# Mutations in a nanobody against a Microviridae nonstructural protein

The target was a nonstructural protein from Microviridae sp.

Target sequence: MRYKVFSIRDRATAVYGQPFYSATVGAAVRMFSDEINRKDENSNLYKHPEDFDLYMFGTFDDNTGEFECGPPAQVGVGKDLKV

Starting nanobody, numbered sequentially along the chain: EVKLVESGGGLVQPGGSLRLSCAASGSLSSFEDVGWYRQTPGKQRDLVADIDDDGAIYYGDSVKGRFTISRDNTKNTVYLQMNSLKPEDTAVYYCYGDRVSGQGYWGQGTQVTVSS

Predicted starting complex, target first:
């Protein structure tokens, strides 16, 4: 199976967070939107949504252990997903 | 081997419309995600629209209500109808798709220029 590889980038530090996997782009965006909007005083995503964006980098194959990555593509903007 | 080939780009005036097509050389029905991204020079590729194998659709915030993605599995083609075009929509538009058992594929891009 191949998974898509994502990371949430913090604009304030210019650093990408730990990579994570999702089966579809829509699922990753929904998770990101849910975290942005989940009330949690310990969550920077919740407190500072304007600083975070979601990126897709490529795929990972769990049979071969191989990544295939290309240029980062922005798939979600935290500022725009805050309700 | 799968190839994605975009067409339909060009020069259009503000407020105009264009329809982009992305022809897949293999079966489109086997793609998990397929969609459109765009890129201006010196910037990252940004998601414009995505449609998954369940038919769920996601649009980038800047194009909601103006652009419509659709897919025709019998023609192995993905479409992007772009209405109410603005100068800020000027970019190279890339088709992207991936399969559960394969890698992701990018097309070569088609230029869309919105200018008077």
């Amino acid at each position: 199976m191949r998974y898509k590889v994502f990371s949430i980038r913090d604009r304030a530090t210019a650093v990408y967070g730990q990579p994570f996997y999702s089966a579809t782009v829509g699922a990753a965006v929904r998770m990101f939107s849910d975290e942005i909007n989940r009330k949690d005083e310990n969550s920077n995503l919740y407190k500072h949504p304007e600083d975070f964006d979601l990126y897709m980098f490529g795929t990972f194959d769990d049979n071969t252990g191989e990544f295939e990555c290309g240029p980062p593509a922005q798939v979600g903007v935290g500022k725009d997903l805050k309700v | 081997e799968v190839k994605l080939v975009e067409s339909g780009g060009g020069l259009v005036q503000p407020g105009g419309s264009l329809r982009l097509s992305c022809a897949a050389s293999g079966s489109l029905s086997s793609f998990e995600d397929v969609g459109w991204y765009r890129q201006t020079p010196g910037k990252q590729r940004d998601l414009v629209a995505d449609i998954d194998d369940d038919g769920a659709i996601y649009y980038g915030d800047s194009v909601k209500g103006r652009f419509t993605i659709s897919r025709d599995n019998t023609k192995n083609t993905v479409y992007l109808q772009m209405n109410s075009l603005k100068p800020e929509d000027t970019a190279v538009y890339y088709c992207y798709g991936d399969r559960v058992s394969g890698q992701g594929y990018w097309g070569q891009g088609t230029q869309v220029t919105v200018s008077s």

All structures and effects described here were predicted by modelling, and none was measured in the laboratory.

## D33Q + Y96R

D33Q + Y96R was predicted to bind much more weakly than the starting design. In CDR1, D33 had formed a salt bridge with target K4 and a hydrogen bond to the backbone of target V25, while Y96 in CDR3 lay against target M56. The variant could not be placed reliably. Removing an acid and adding a base near a lysine may both have been costly.

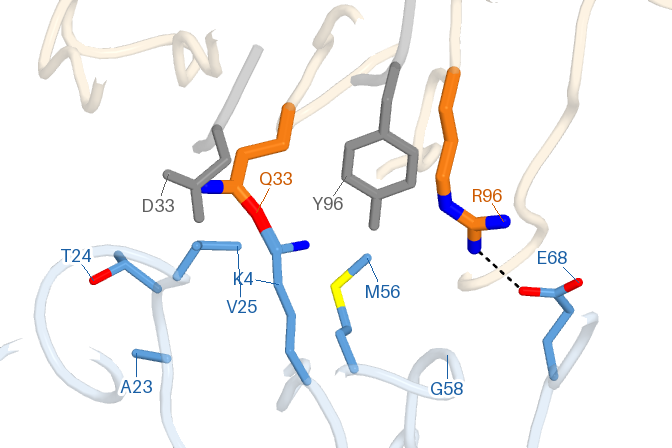
D33Q + Y96R near target K4, V25 and M56, with old side chains gray, new ones orange and target residues blue. Here and below, any dashes link polar atoms that lie close in one sampled model; the text counts only contacts that most of the models share.

## G102F + Q103G

The CDR3 pair G102F + Q103G was predicted to destabilize the complex. The backbone of G102 had hydrogen-bonded to target R2, and Q103 had rested on target E68. No dependable binding mode emerged, perhaps because phenylalanine crowded the loop or restricted a turn that glycine allowed.

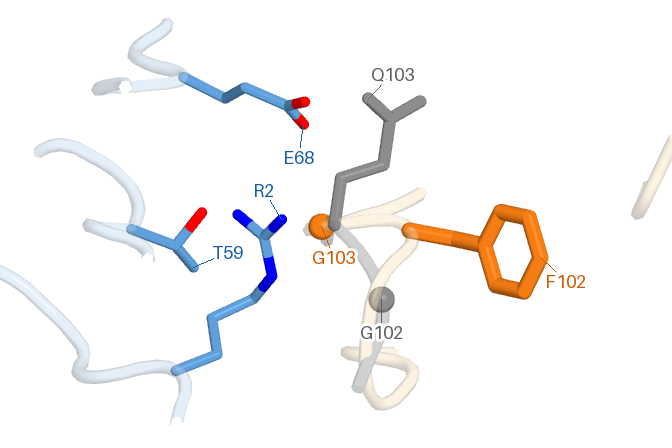
G102F + Q103G beside target R2, T59 and E68.

## R99D + Q103G

With R99D + Q103G, the nanobody was predicted to bind more tightly, and this became the working design. Position 99 only grazed target R2 before and after, but reversing its charge plausibly relieved repulsion. G103 gave up the packing on target E68, and G102 lost its hydrogen bond, while D52 in CDR2 settled against target T24. Since Q103G was tolerated here, G102F was the likelier liability in the preceding variant.

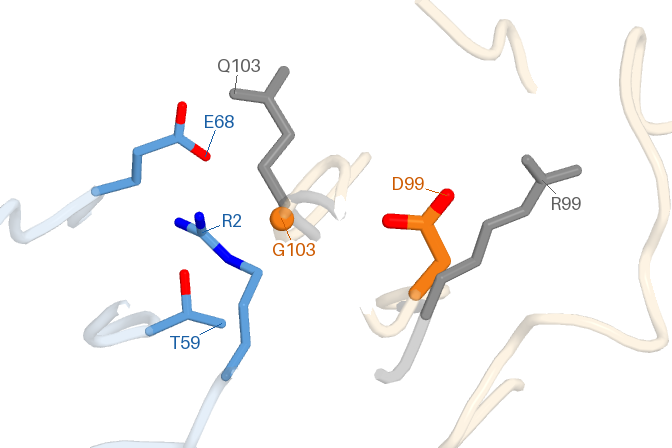
R99D + Q103G with target R2, T59 and E68.

## D52W + S101A

Much weaker binding was predicted for D52W + S101A, and the working design was kept. D52 had lain against T24, a target loop residue, whereas S101 in CDR3 had merely brushed target R2. The variant's position was uncertain, though a bulky indole may have been hard to fit beside that loop.

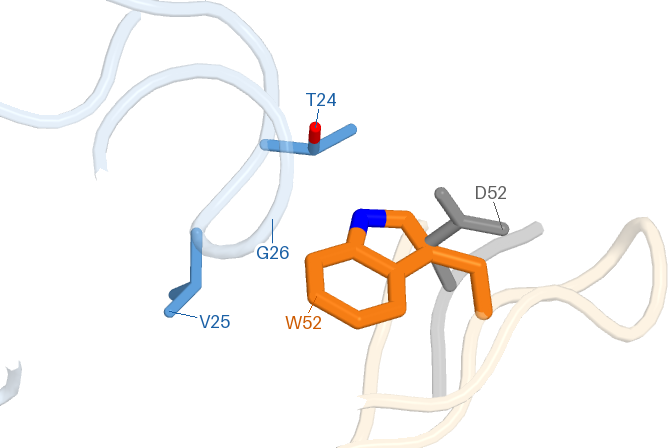
D52W, overlaid on the earlier pose, near target T24, V25 and G26.

## E32K + V100Q

E32K + V100Q was predicted to stabilize the complex and was carried forward. In CDR1, position 32 lost its salt bridge with target K4, the lysine making only light contact around target A23 and T24. In CDR3, V100 had by then scarcely reached target R2, whereas Q100 hydrogen-bonded to it, with both backbones taking part. These bonds may have outweighed the lost ion pair, although neither mutation was examined alone.

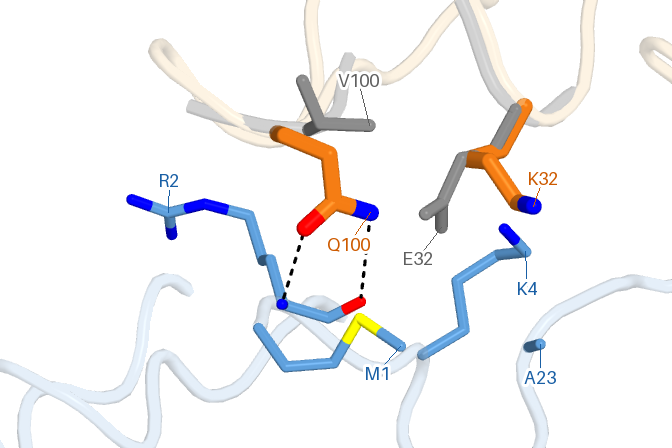
E32K + V100Q alongside target M1, R2, K4 and A23.

## D50Y + G104S

D50Y + G104S was predicted to destabilize the complex severely. D50 in CDR2 had sat against V25 in a target helix, and the backbone of G104 in CDR3 had hydrogen-bonded to target E68. The variant found no convincing orientation. Tyrosine may have crowded the helix, or serine may have altered the loop.

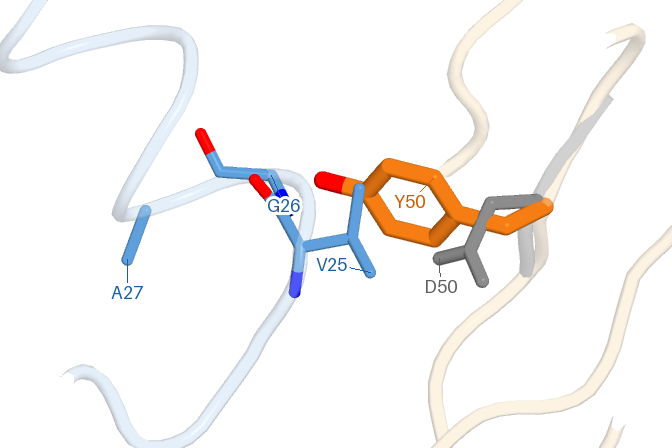
D50Y, superimposed on the earlier pose, by target V25, G26 and A27.

## Q100F + G102Y

The variant Q100F + G102Y was predicted to bind far more weakly. Both CDR3 rings merely skimmed target R2, and the hydrogen bonds at position 100 disappeared. K32 gained a bond to that target residue's backbone, but G104 lost its bond to target E68, and D33 no longer packed against target K4 or V25. Aromatic bulk seemed a poor substitute for polar pairing.

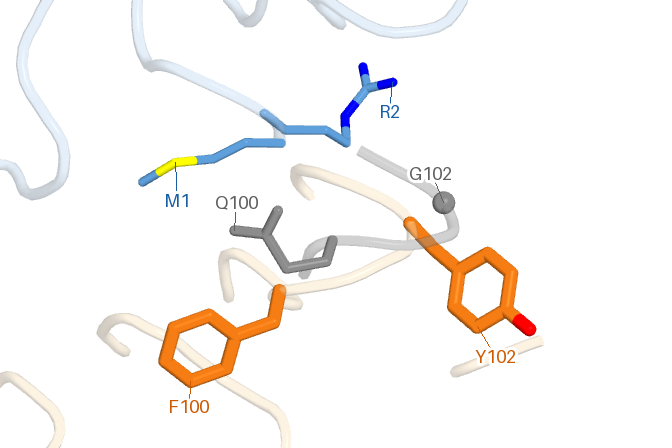
Q100F + G102Y near target M1 and R2.

## F31L + Y58T

Tighter binding was predicted for F31L + Y58T, which became the working design. Position 31 in CDR1 had no persistent target contact as either residue. In CDR2, T58 rested on target V29 just as the tyrosine had, so a ring appeared unnecessary there. The contacts did not explain the gain.

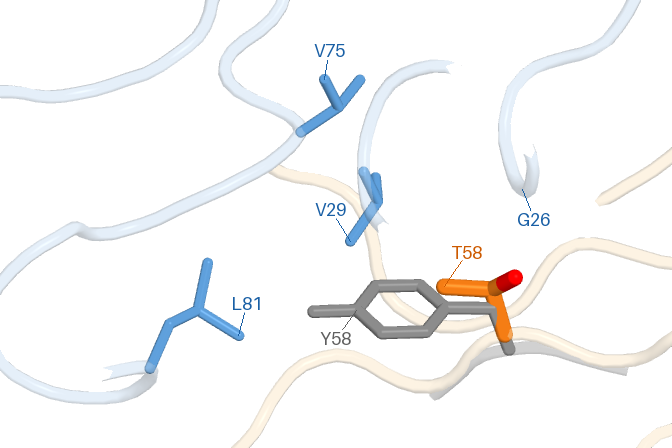
Y58T with target G26, V29, V75 and L81.

## D50M + Q100D

D50M + Q100D was predicted to destabilize the complex greatly. It replaced the residues that met target V25 and R2, and no trustworthy model of the complex resulted. Methionine beside valine and aspartate beside arginine looked complementary, but chain length and hydrogen-bond geometry may have mattered more.

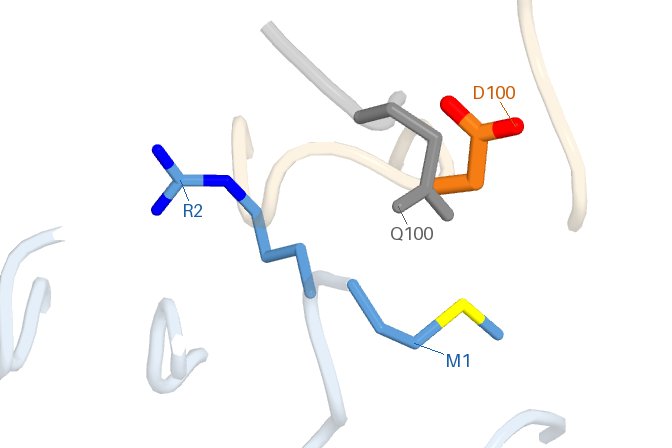
Q100D, laid onto the earlier pose, near target M1 and R2.

## D50T + Q100I

For D50T + Q100I, the prediction was again much weaker binding, with the pose unresolved. Threonine kept the neighbor of target V25 small but removed its charge. Isoleucine lacked the side-chain amide that could hydrogen-bond to target R2. Either change could have been responsible.

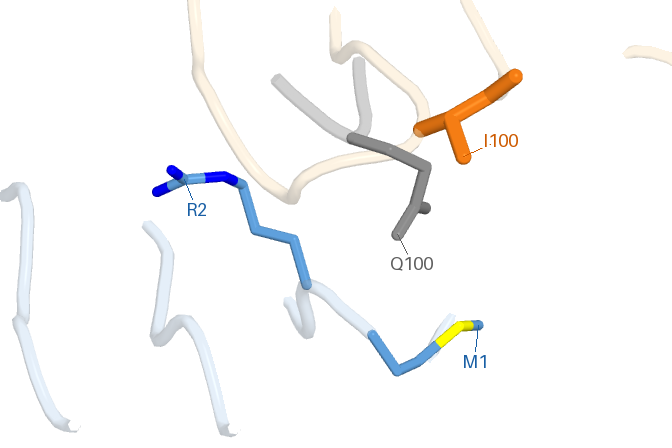
Q100I, overlaid on the earlier pose, beside target M1 and R2.

## D50T + D98E

D50T + D98E was predicted to bind far more weakly, and its orientation remained uncertain. D98 in CDR3 had packed against target K4 and formed a salt bridge with it. Glutamate kept the charge but may have reached too far. Every variant replacing D50 had fared poorly, which cast suspicion on D50T too, without isolating it.

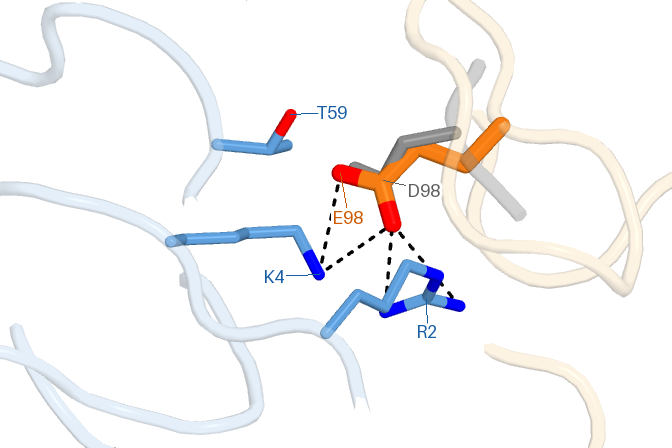
D98E with target R2, K4 and T59.

## D52Y + Y96F

A strongly destabilized complex was predicted for D52Y + Y96F. D52 and Y96 had contacted target T24 and M56, respectively, and the variant could not be positioned with confidence. Phenylalanine removed only a hydroxyl, so the second attempt at a ring in position 52 was a plausible culprit, though the hydroxyl could also have mattered.

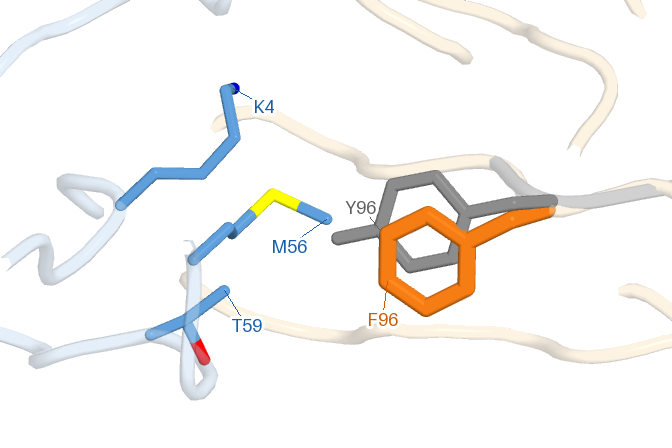
Y96F, superimposed on the earlier pose, near target K4, M56 and T59.

## D33E + Q100N

Though chemically conservative, D33E + Q100N was predicted to bind much more weakly. E33 preserved the interactions with target K4, T24 and V25, but the shorter N100 lost the hydrogen bonds to target R2. Y96 gained contact with target K4, while D50, D52 and framework W106 lost their packing on target V25, T24 and A73, respectively. Altered side-chain lengths may have shifted the whole fit.

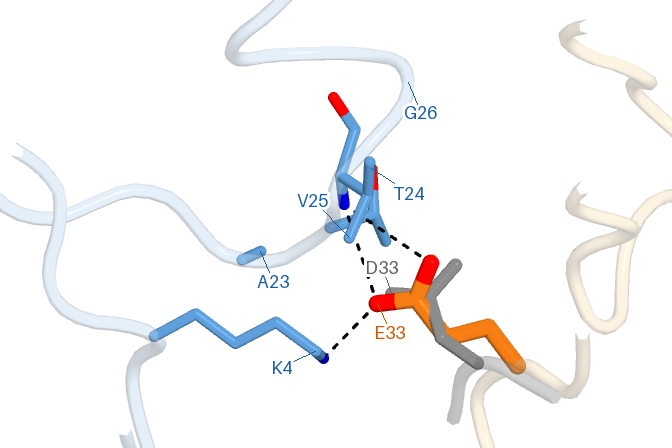
D33E against target K4, T24 and V25.

## D33L + Y96W

D33L + Y96W was predicted to destabilize the complex substantially, and no reliable pose was obtained. Leucine could supply neither the salt bridge to target K4 nor the side-chain hydrogen bond to the backbone of target V25. Tryptophan also demanded more room against target M56.

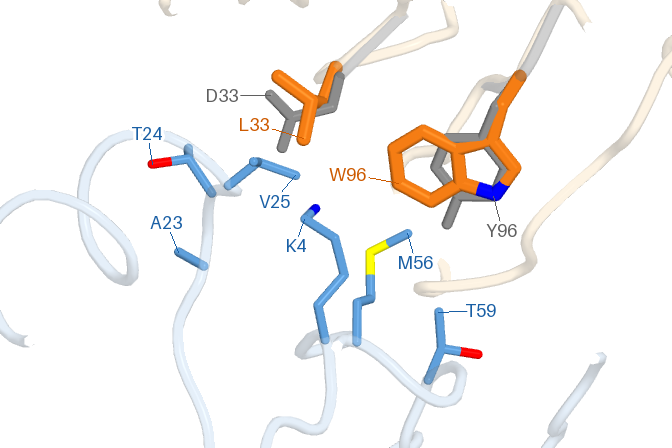
D33L + Y96W, laid onto the earlier pose, near target K4, V25 and M56.

## D52T + D98N

The nanobody carrying D52T + D98N was predicted to bind far more weakly. T52 still met target T24, but N98 made only a hydrogen bond to target K4 in place of the salt bridge. D33 also lost its hold on target T24 and V25. The charge at position 98 may have helped keep this neighboring patch seated.

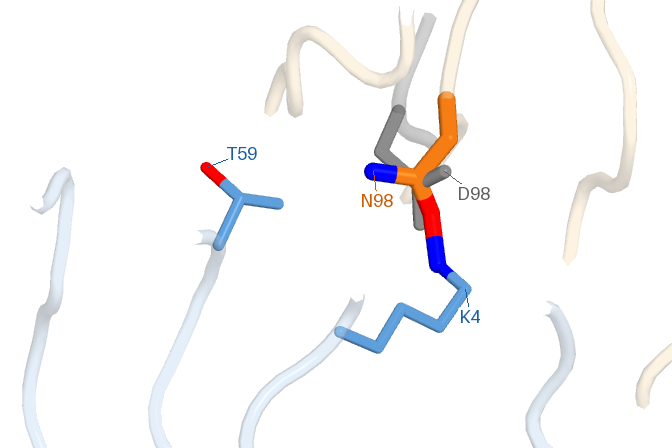
D98N beside target K4 and T59.

## Q100S + G103R

Q100S + G103R was predicted to destabilize the complex markedly. S100 made no lasting target contact. R103 formed a salt bridge with target E68 but also pressed against the like-charged target R2. Y96 gained packing on target K4 as D98 lost it, and D52 left target T24. The new ion pair apparently could not offset the repulsion and lost contacts.

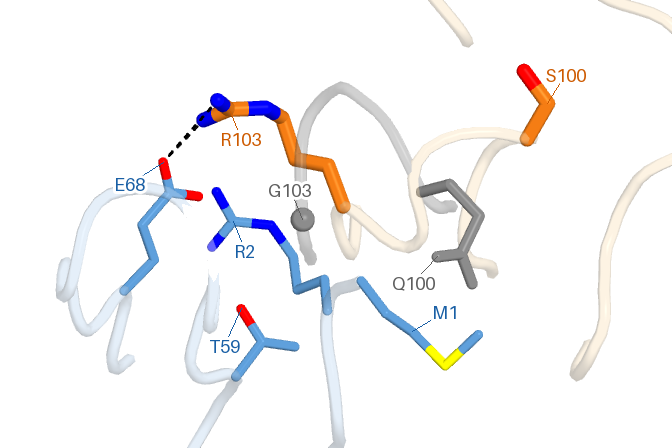
Q100S + G103R with target M1, R2, T59 and E68.

## S101T + G103L

Much weaker binding was predicted for S101T + G103L. T101 grazed target R2 as serine had, and L103 packed against that arginine. However, K32, D33 and D98 lost their packing on target T24, V25 and K4, respectively. Added bulk in CDR3 may have displaced the nanobody from these contacts.

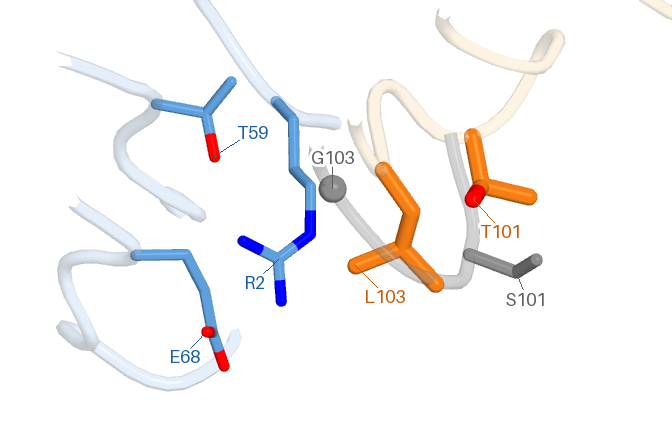
S101T + G103L near target R2, T59 and E68.

## The resulting design

The best design combined F31L + E32K + Y58T + R99D + V100Q + Q103G. It was predicted to bind far more tightly than the starting nanobody, and its interface was modelled with confidence.

Final sequence: EVKLVESGGGLVQPGGSLRLSCAASGSLSSLKDVGWYRQTPGKQRDLVADIDDDGAITYGDSVKGRFTISRDNTKNTVYLQMNSLKPEDTAVYYCYGDDQSGGGYWGQGTQVTVSS

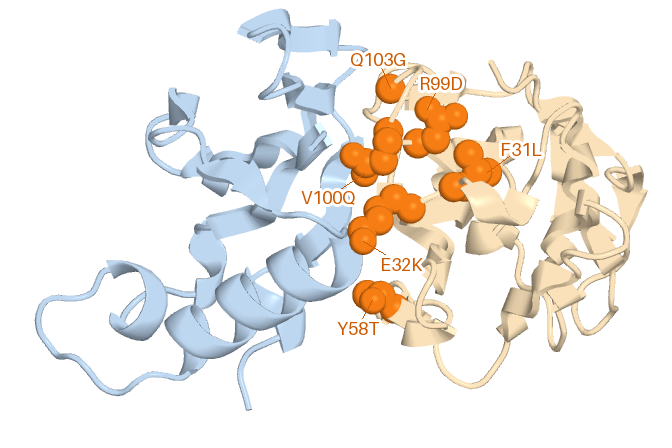
The final complex, with the target pale blue, the nanobody pale orange and side chains that differ from the start as orange spheres.

## What the predictions favor

The predictions favored aspartates at nanobody positions 33 and 98 to pair with target K4, with D33 also bonding to the backbone of target V25. At position 100 they favored glutamine, whose length and amide seemed suited to target R2. Compact residues lined the target's loop and helix: D52 against T24, D50 against V25 and T58 against V29.

The rest of the modelled interface relied on unchanged residues. Nanobody Y96 met target M56, and framework Y37 covered target M56, A73 and V75. Framework R45 and L47 paired through their backbones with target Q74, while Q44 and W106 added packing. The framework contacts were never varied, so their ideal side chains remained unknown.

Variants fared poorly when they replaced D33, D50, D52, Y96, D98 or Q100, or enlarged the glycines at 102 to 104. Because mutations always came in pairs, these warnings are inferences. Overall, the predictions favored a slim, polar CDR3 without added positive charge near target R2, and preserving the existing fit over adding bulk.